Designing a minibinder against a Saccharopolyspora protease inhibitor

A leucine in a loop of the target, flanked by a threonine and an aspartate, marks the site considered here. The target is a protease inhibitor from Saccharopolyspora, or possibly one domain of it, and the binder has 94 residues. All structures here are computed rather than measured, as is every verdict on whether a mutation strengthens, weakens or maintains binding.

Target sequence: MTATRLIGHIASAALLTTAAALVPLAAGAATMPEVAASSLNLTVTGQPGTAQFRSAVLTCEPTGGTHPNAPAACENLTGVNGDFQELTKEPAPAMCTLDLKQVTLRATGTWRGKPVNFEREFANVCVAKSHTGEVFSF

Starting binder: NEKKKEREKKLEKVLRRLFPDGKYPIEHDPELKEKLKNMSKDEKIEFRIKYAQVLINITIKNLKNELKETKDEKEKEKIKKKIKEFEELKKELN

Computed backbone of the complex, before any changes:
Amino acid sequence: MTATRLIGHIASAALLTTAAALVPLAAGAATMPEVAASSLNLTVTGQPGTAQFRSAVLTCEPTGGTHPNAPAACENLTGVNGDFQELTKEPAPAMCTLDLKQVTLRATGTWRGKPVNFEREFANVCVAKSHTGEVFSF
Amino acid sequence: NEKKKEREKKLEKVLRRLFPDGKYPIEHDPELKEKLKNMSKDEKIEFRIKYAQVLINITIKNLKNELKETKDEKEKEKIKKKIKEFEELKKELN
Repeated sequence: MTATRLIGHIASAALLTTAAALVPLAAGAATMPEVAASSLNLTVTGQPGTAQFRSAVLTCEPTGGTHPNAPAACENLTGVNGDFQELTKEPAPAMCTLDLKQVTLRATGTWRGKPVNFEREFANVCVAKSHTGEVFSF
Repeated sequence: NEKKKEREKKLEKVLRRLFPDGKYPIEHDPELKEKLKNMSKDEKIEFRIKYAQVLINITIKNLKNELKETKDEKEKEKIKKKIKEFEELKKELN
């Protein structure tokens, strides 16, 4: 006479519910926003007593910020690996005026994780732009 | 006048140092043309001396700012030598 009392084992199969299927979907929904490799605050300031002040935010990798031509500015900076002293070393073009309307260019922030703190004065905005390509053209 | 010729020589020395490639900025801008067109020879020389003095001051200021951000000791010494040179040129142009 069989005394096999294995009646409870069928109910155990109901415990294999589906919780594992929700974990991968929740992980997929938690994507992090991409952080730019470089982020710079750029300013152009005129002499005291003038109203001349302009500013832009520039991000690179990915390209963005408030800069009106961020792709070209990022390309200029990539060419010098974010070295603003190297960016500005080129001689002034022969076509700029000799007018003395001095401007100060500033850049602060980071370039690929390296701190940037740059300041340089130029005789006028024409000379300043000629040394900086698109970077300070705003 | 001998004093005028000496001032012109000092100006030329300073301009060649400020623009070592010999490309002293020549302006075709109507504003600059208007300023210069009615100046005498002596007035043009004095205008250029004043301009050179401002450029020397800008150059010294920029070198001092670069020095503050420079970490490499060899590069620091190069910048200090340039500052000294431009400070001497400033004295010559007085």

That leucine is target L98. The starting binder meets it with P25, L32 and Y51, while its third helix runs along target strand residues N117 to A123. Mutations are always in the binder, and each variant is compared with its parent, the best design so far.

1. G22K/N65I changes a loop glycine with no stable target contact and a third-helix asparagine that grazes target E119. The modelled interface deteriorates. I65 packs against E119, but the binder loses its contacts from P25, E66 and E69. A hydrophobic side chain may suit this acidic neighbour poorly, though the two mutations are not separated.

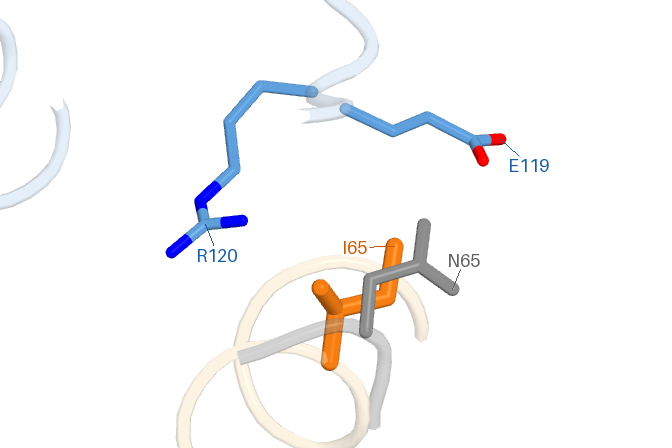
N65I beside target E119 and R120, with the old side chain gray, the new one orange and target residues blue. Each close-up shows one of several predicted models, with close polar atoms joined by dashes; some don't hold up in repeat predictions, and the text doesn't count them.

2. L55V/E66G/E69M alters the third helix, where L55 brushes target A123, E66 rests on target Q85 and E69 hydrogen-bonds to target N117. The variant scores far below the parent and has no reliable placement. Losing polar contacts could contribute, as could a helix-weakening glycine.

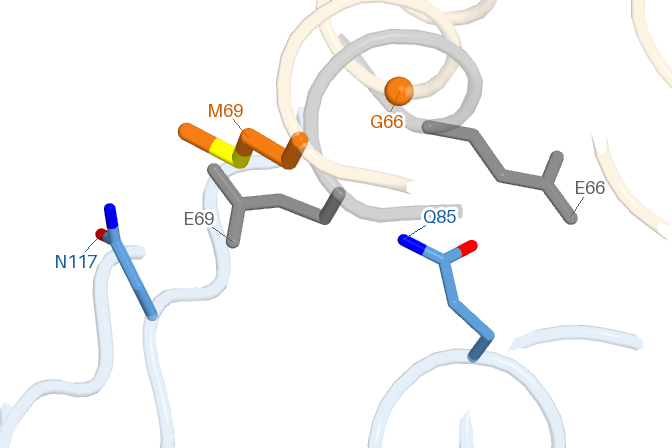
E69M and E66G overlaid on the parent's pose, near target Q85 and N117.

3. H28Y/Y51R replaces a loop histidine that makes no lasting contact and a third-helix tyrosine that packs on target L98 and L100 and hydrogen-bonds to the L98 backbone. The modelled interface deteriorates sharply, and the binder's position becomes uncertain. The combination may disturb the fit around L98 in this parent, but neither residue can be blamed individually.

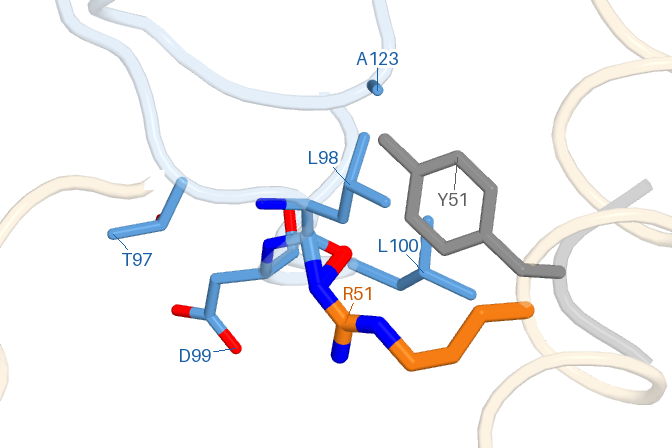
Y51R with target T97, L98, D99 and L100.

4. In E27F/I58R, the loop glutamate has no regular partner, whereas the third-helix isoleucine packs on target E121 and A123. This scores far below the parent, with no dependable pose. Arginine might seem a match for E121, but it may be too long for the space isoleucine fills; F27 could also be responsible.

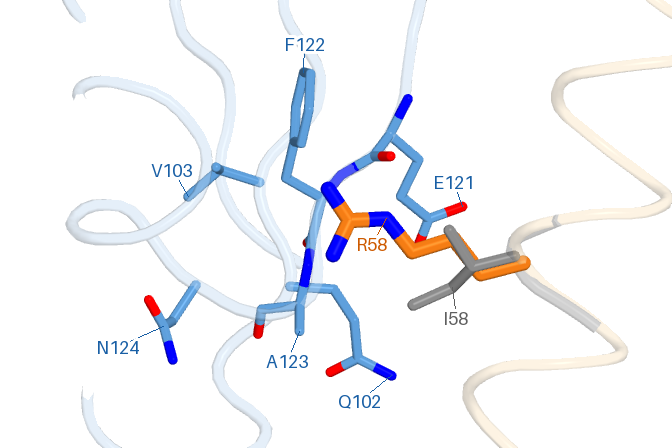
I58R superimposed on the parent's pose, among target Q102 and E121 to N124.

5. E27D/I58S/E69F shortens the same free glutamate, replaces the isoleucine lying on target E121 and A123, and removes the glutamate bonded to target N117. Again the modelled interface deteriorates severely, leaving no trustworthy pose. Serine probably covers less of the strand, and phenylalanine cannot supply the side-chain hydrogen bond.

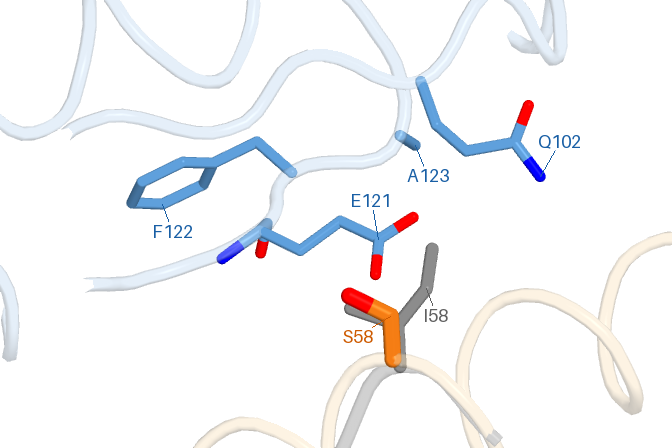
I58S placed on the parent's pose, near target Q102, E121, F122 and A123.

6. L32G/Y51D changes two residues that pack on target L98, from the second and third helices respectively. The result scores far below the parent, and no convincing complex emerges. Much of the nonpolar cover for L98 is presumably gone, and the new aspartate may be repelled by target D99.

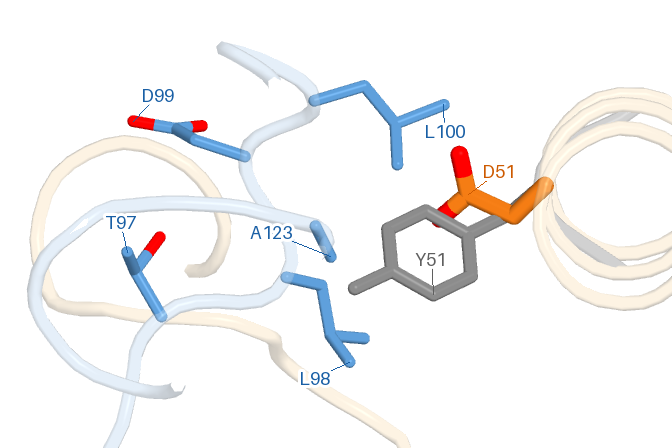
Y51D overlaid on the parent's pose, with target T97 to L100.

7. E27D/E69A pairs the shortening of the unengaged loop glutamate with removal of the side chain that bonds to and packs on target N117. The modelled interface deteriorates. D27 finds no steady partner, and A69 only skims target Q85. The lost N117 contact is the likelier cause.

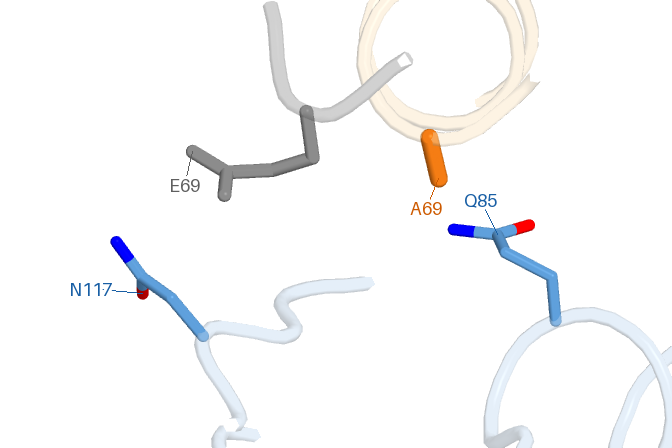
E69A near target Q85 and N117.

8. I26G/L32Q replaces a loop isoleucine without a stable contact and the leucine against target L98. The variant scores about level with the parent, which is retained. G26 grazes L98, while Q32 packs on target T97 and hydrogen-bonds to target D99. New polar contact may offset lost nonpolar packing.

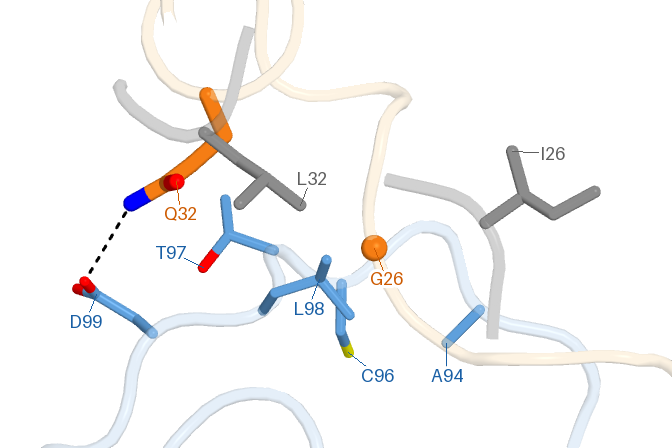
L32Q and I26G beside target C96, T97, L98 and D99.

9. E27D/H28Y/D29S rewrites three consecutive loop residues, of which only D29 has a steady contact, with target T97. The modelled interface improves, and this variant becomes the parent. D27 packs on target M95, Y28 lightly touches target L98 and S29 stays on T97, while binder P25 leaves L98. Removing a negative charge near target D99 may help, although the gain belongs to the three together.

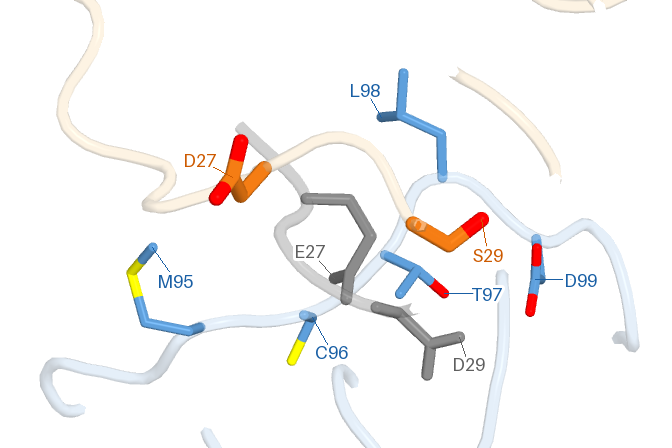
E27D and D29S along target M95 to D99.

10. I26G/N65I acts on a parent in which I26 packs on target L98 and N65 on target E119. It scores below that parent. G26 just reaches target C96 and L98, binder P25 returns to L98, and I65 stays on E119. As in variant 1, binder E66 and E69 lose their contacts, suggesting that the shared N65I unsettles this end of the helix.

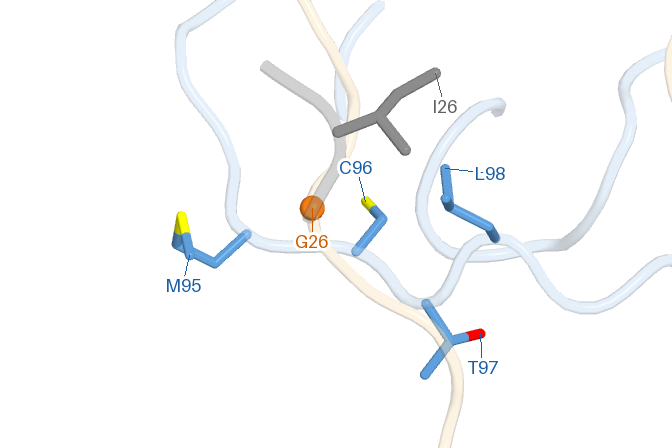
I26G near target M95, C96, T97 and L98.

11. G22K/Y51R changes the non-contacting loop glycine and the tyrosine, which now packs on target L98 and L100 without its hydrogen bond. This scores above the parent and replaces it. R51 keeps the packing and bonds to the L98 backbone, binder K61 gains a salt bridge to target E119, and K22 makes no steady contact. Arginine plausibly works by combining a nonpolar stem with a hydrogen-bonding tip. Yet Y28 and R51 also occur together in variant 3, so their effect seems to depend on the surrounding sequence.

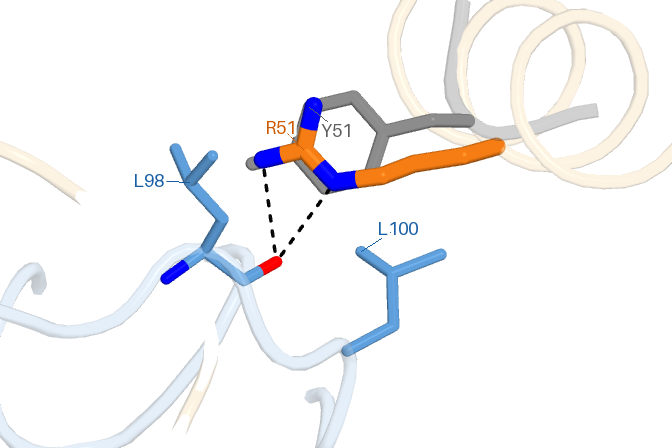
Y51R against target L98 and L100.

12. I26P/L32Y replaces the isoleucine on target L98 and the leucine that now lies against target D99. The modelled interface deteriorates. P26 still packs on L98, and Y32 keeps the D99 contact while bonding to the target L100 backbone. Binder E31 gains a salt bridge to target K101 but also approaches D99. That repulsion, or a loop stiffened by proline, may outweigh the new bonds.

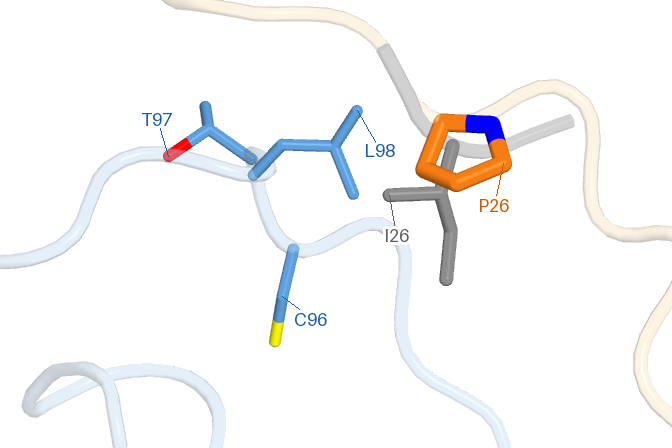
I26P beside target C96, T97 and L98.

13. S29N/L55M/I58V alters a serine now hydrogen-bonded to target D99, a leucine on target L100 and the isoleucine on target E121. Though each mutation looks conservative, the variant scores far below the parent and cannot be placed with confidence. Close fits may be disturbed at several points, and no single culprit can be identified.

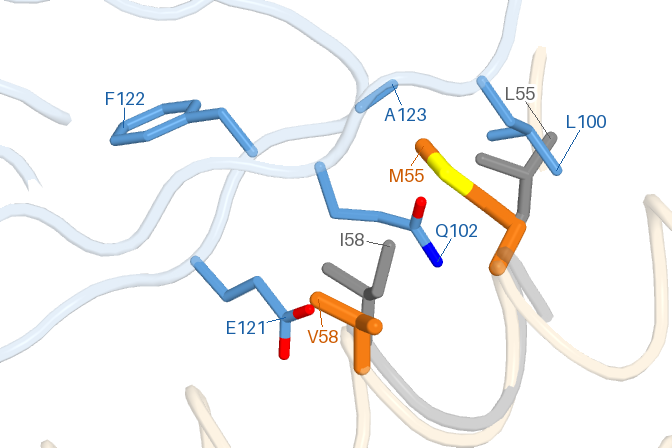
I58V and L55M superimposed on the parent's pose, near target L100, Q102, E121 and A123.

14. L32Q alone changes the leucine packed against target D99. The modelled interface deteriorates. Q32 bonds to the backbone of target L98 and D99, and binder Y24 bonds to target H131. However, binder S29 loses its backbone bond to D99, and binder K61 its salt bridge to target E119. Glutamine apparently trades away useful contacts here, a cost not evident in variant 8, with its different loop.

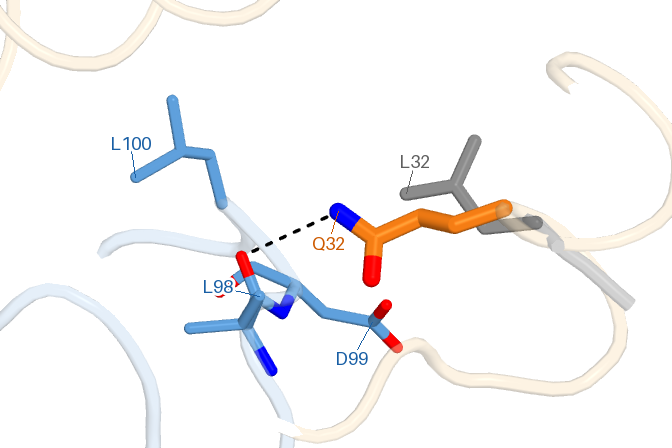
L32Q with target L98, D99 and L100.

15. I26G alone removes the loop side chain that packs on target L98. The variant scores above the parent and is carried forward. G26 barely reaches target C96 and L98, so the contacts do not explain the gain. Glycine may let the loop settle more comfortably. This adds to the suspicion that N65I was the burden in variant 10, although the parents differ.

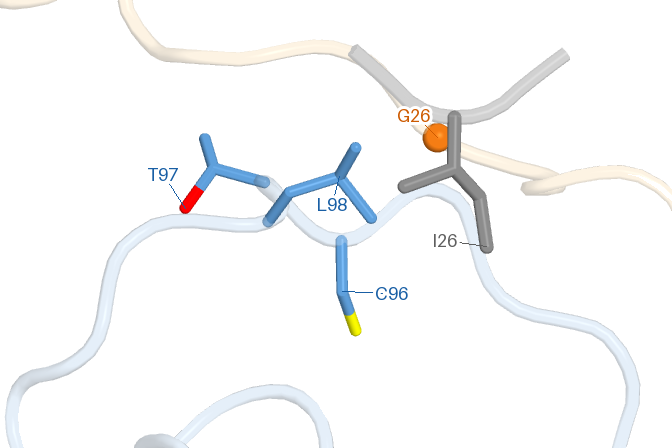
I26G next to target C96, T97 and L98.

16. V54L enlarges a third-helix valine that packs on target L100 and Q102. The modelled interface deteriorates. L54 keeps only L100, while binder I58 picks up Q102 and binder K61 packs on target E121. The compact valine probably fits this spot better than the longer leucine.

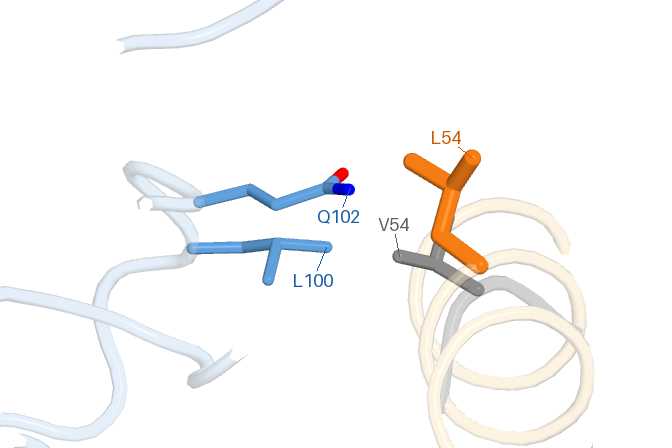
V54L against target L100 and Q102.

17. N65R lengthens the asparagine that grazes target E119. The modelled interface is essentially unchanged in quality, and the parent stays. R65 packs on E119 and forms a salt bridge with it, binder E69 pairs with target R120, and binder I58 reaches target Q102. Such charge pairs may add little once the cost of displacing water is paid.

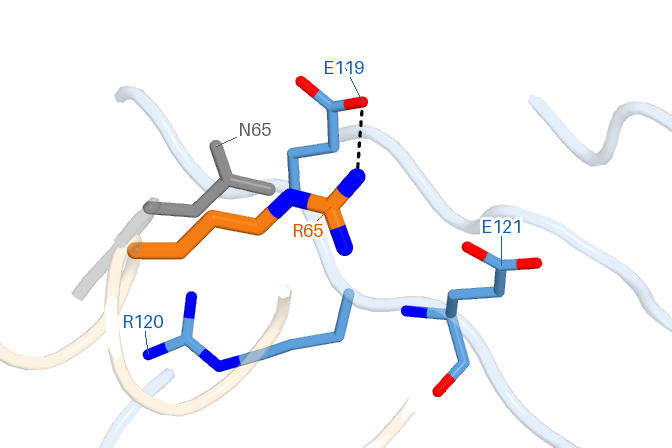
N65R near target E119, R120 and E121.

18. S29E/K61E/E66Q changes the serine bonded to target D99, the lysine bridging target E119 and E121, and the glutamate on target Q85. It scores far below the parent, and the binder adopts a different pose. E29 has no steady contact, E61 brushes target N41 and Q66 packs on target F53. In the original pose, both new glutamates would face acidic residues, so repulsion is a likely cause.

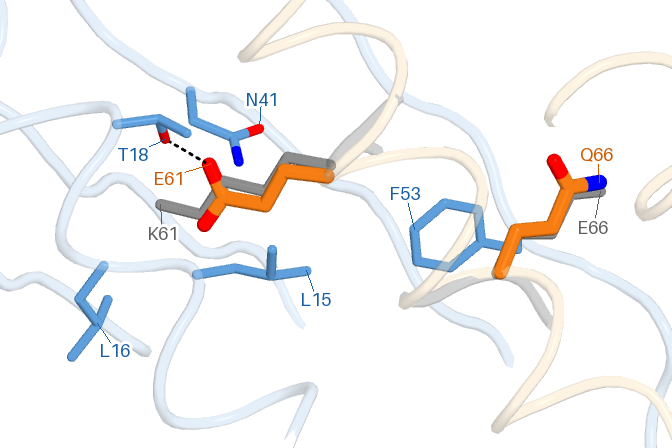
K61E and E66Q near target N41 and F53, with the old binder laid onto the new pose.

The best design overall is variant 15, which carries G22K/I26G/E27D/H28Y/D29S/Y51R. It scores far above the starting binder, and its interface is predicted with confidence.

Final binder: NEKKKEREKKLEKVLRRLFPDKKYPGDYSPELKEKLKNMSKDEKIEFRIKRAQVLINITIKNLKNELKETKDEKEKEKIKKKIKEFEELKKELN

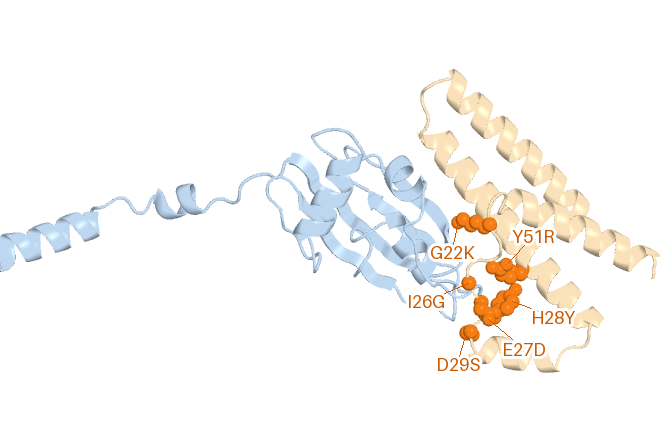
The final complex, with the target pale blue, the binder pale orange and side chains that differ from the start as orange spheres.

At the target's L98 to L100 loop, the predictions favor nonpolar cover combined with hydrogen bonds. Binder D27 pairs backbone to backbone with L98, Y28 packs on it, and the small, neutral S29 bonds to D99. Glycine is preferred to isoleucine at binder position 26, and leucine to glutamine at 32. Position 51 suits a long side chain that both packs and donates a hydrogen bond, which is arginine in this context.

Along the target's strands, the predictions favor a compact valine at binder position 54 and retention of I58 against target E121. Binder K61 supplies positive charge to target E119 and E121, N62 bonds to the E121 backbone, and E66 and E69 rest on target Q85 and N117. Position 65 appears best kept polar. The changes to avoid are leucine at 54 and, on evidence from combined mutations only, new acidic residues at 29, 51 or 61, isoleucine at 65, and replacement of I58 or E69.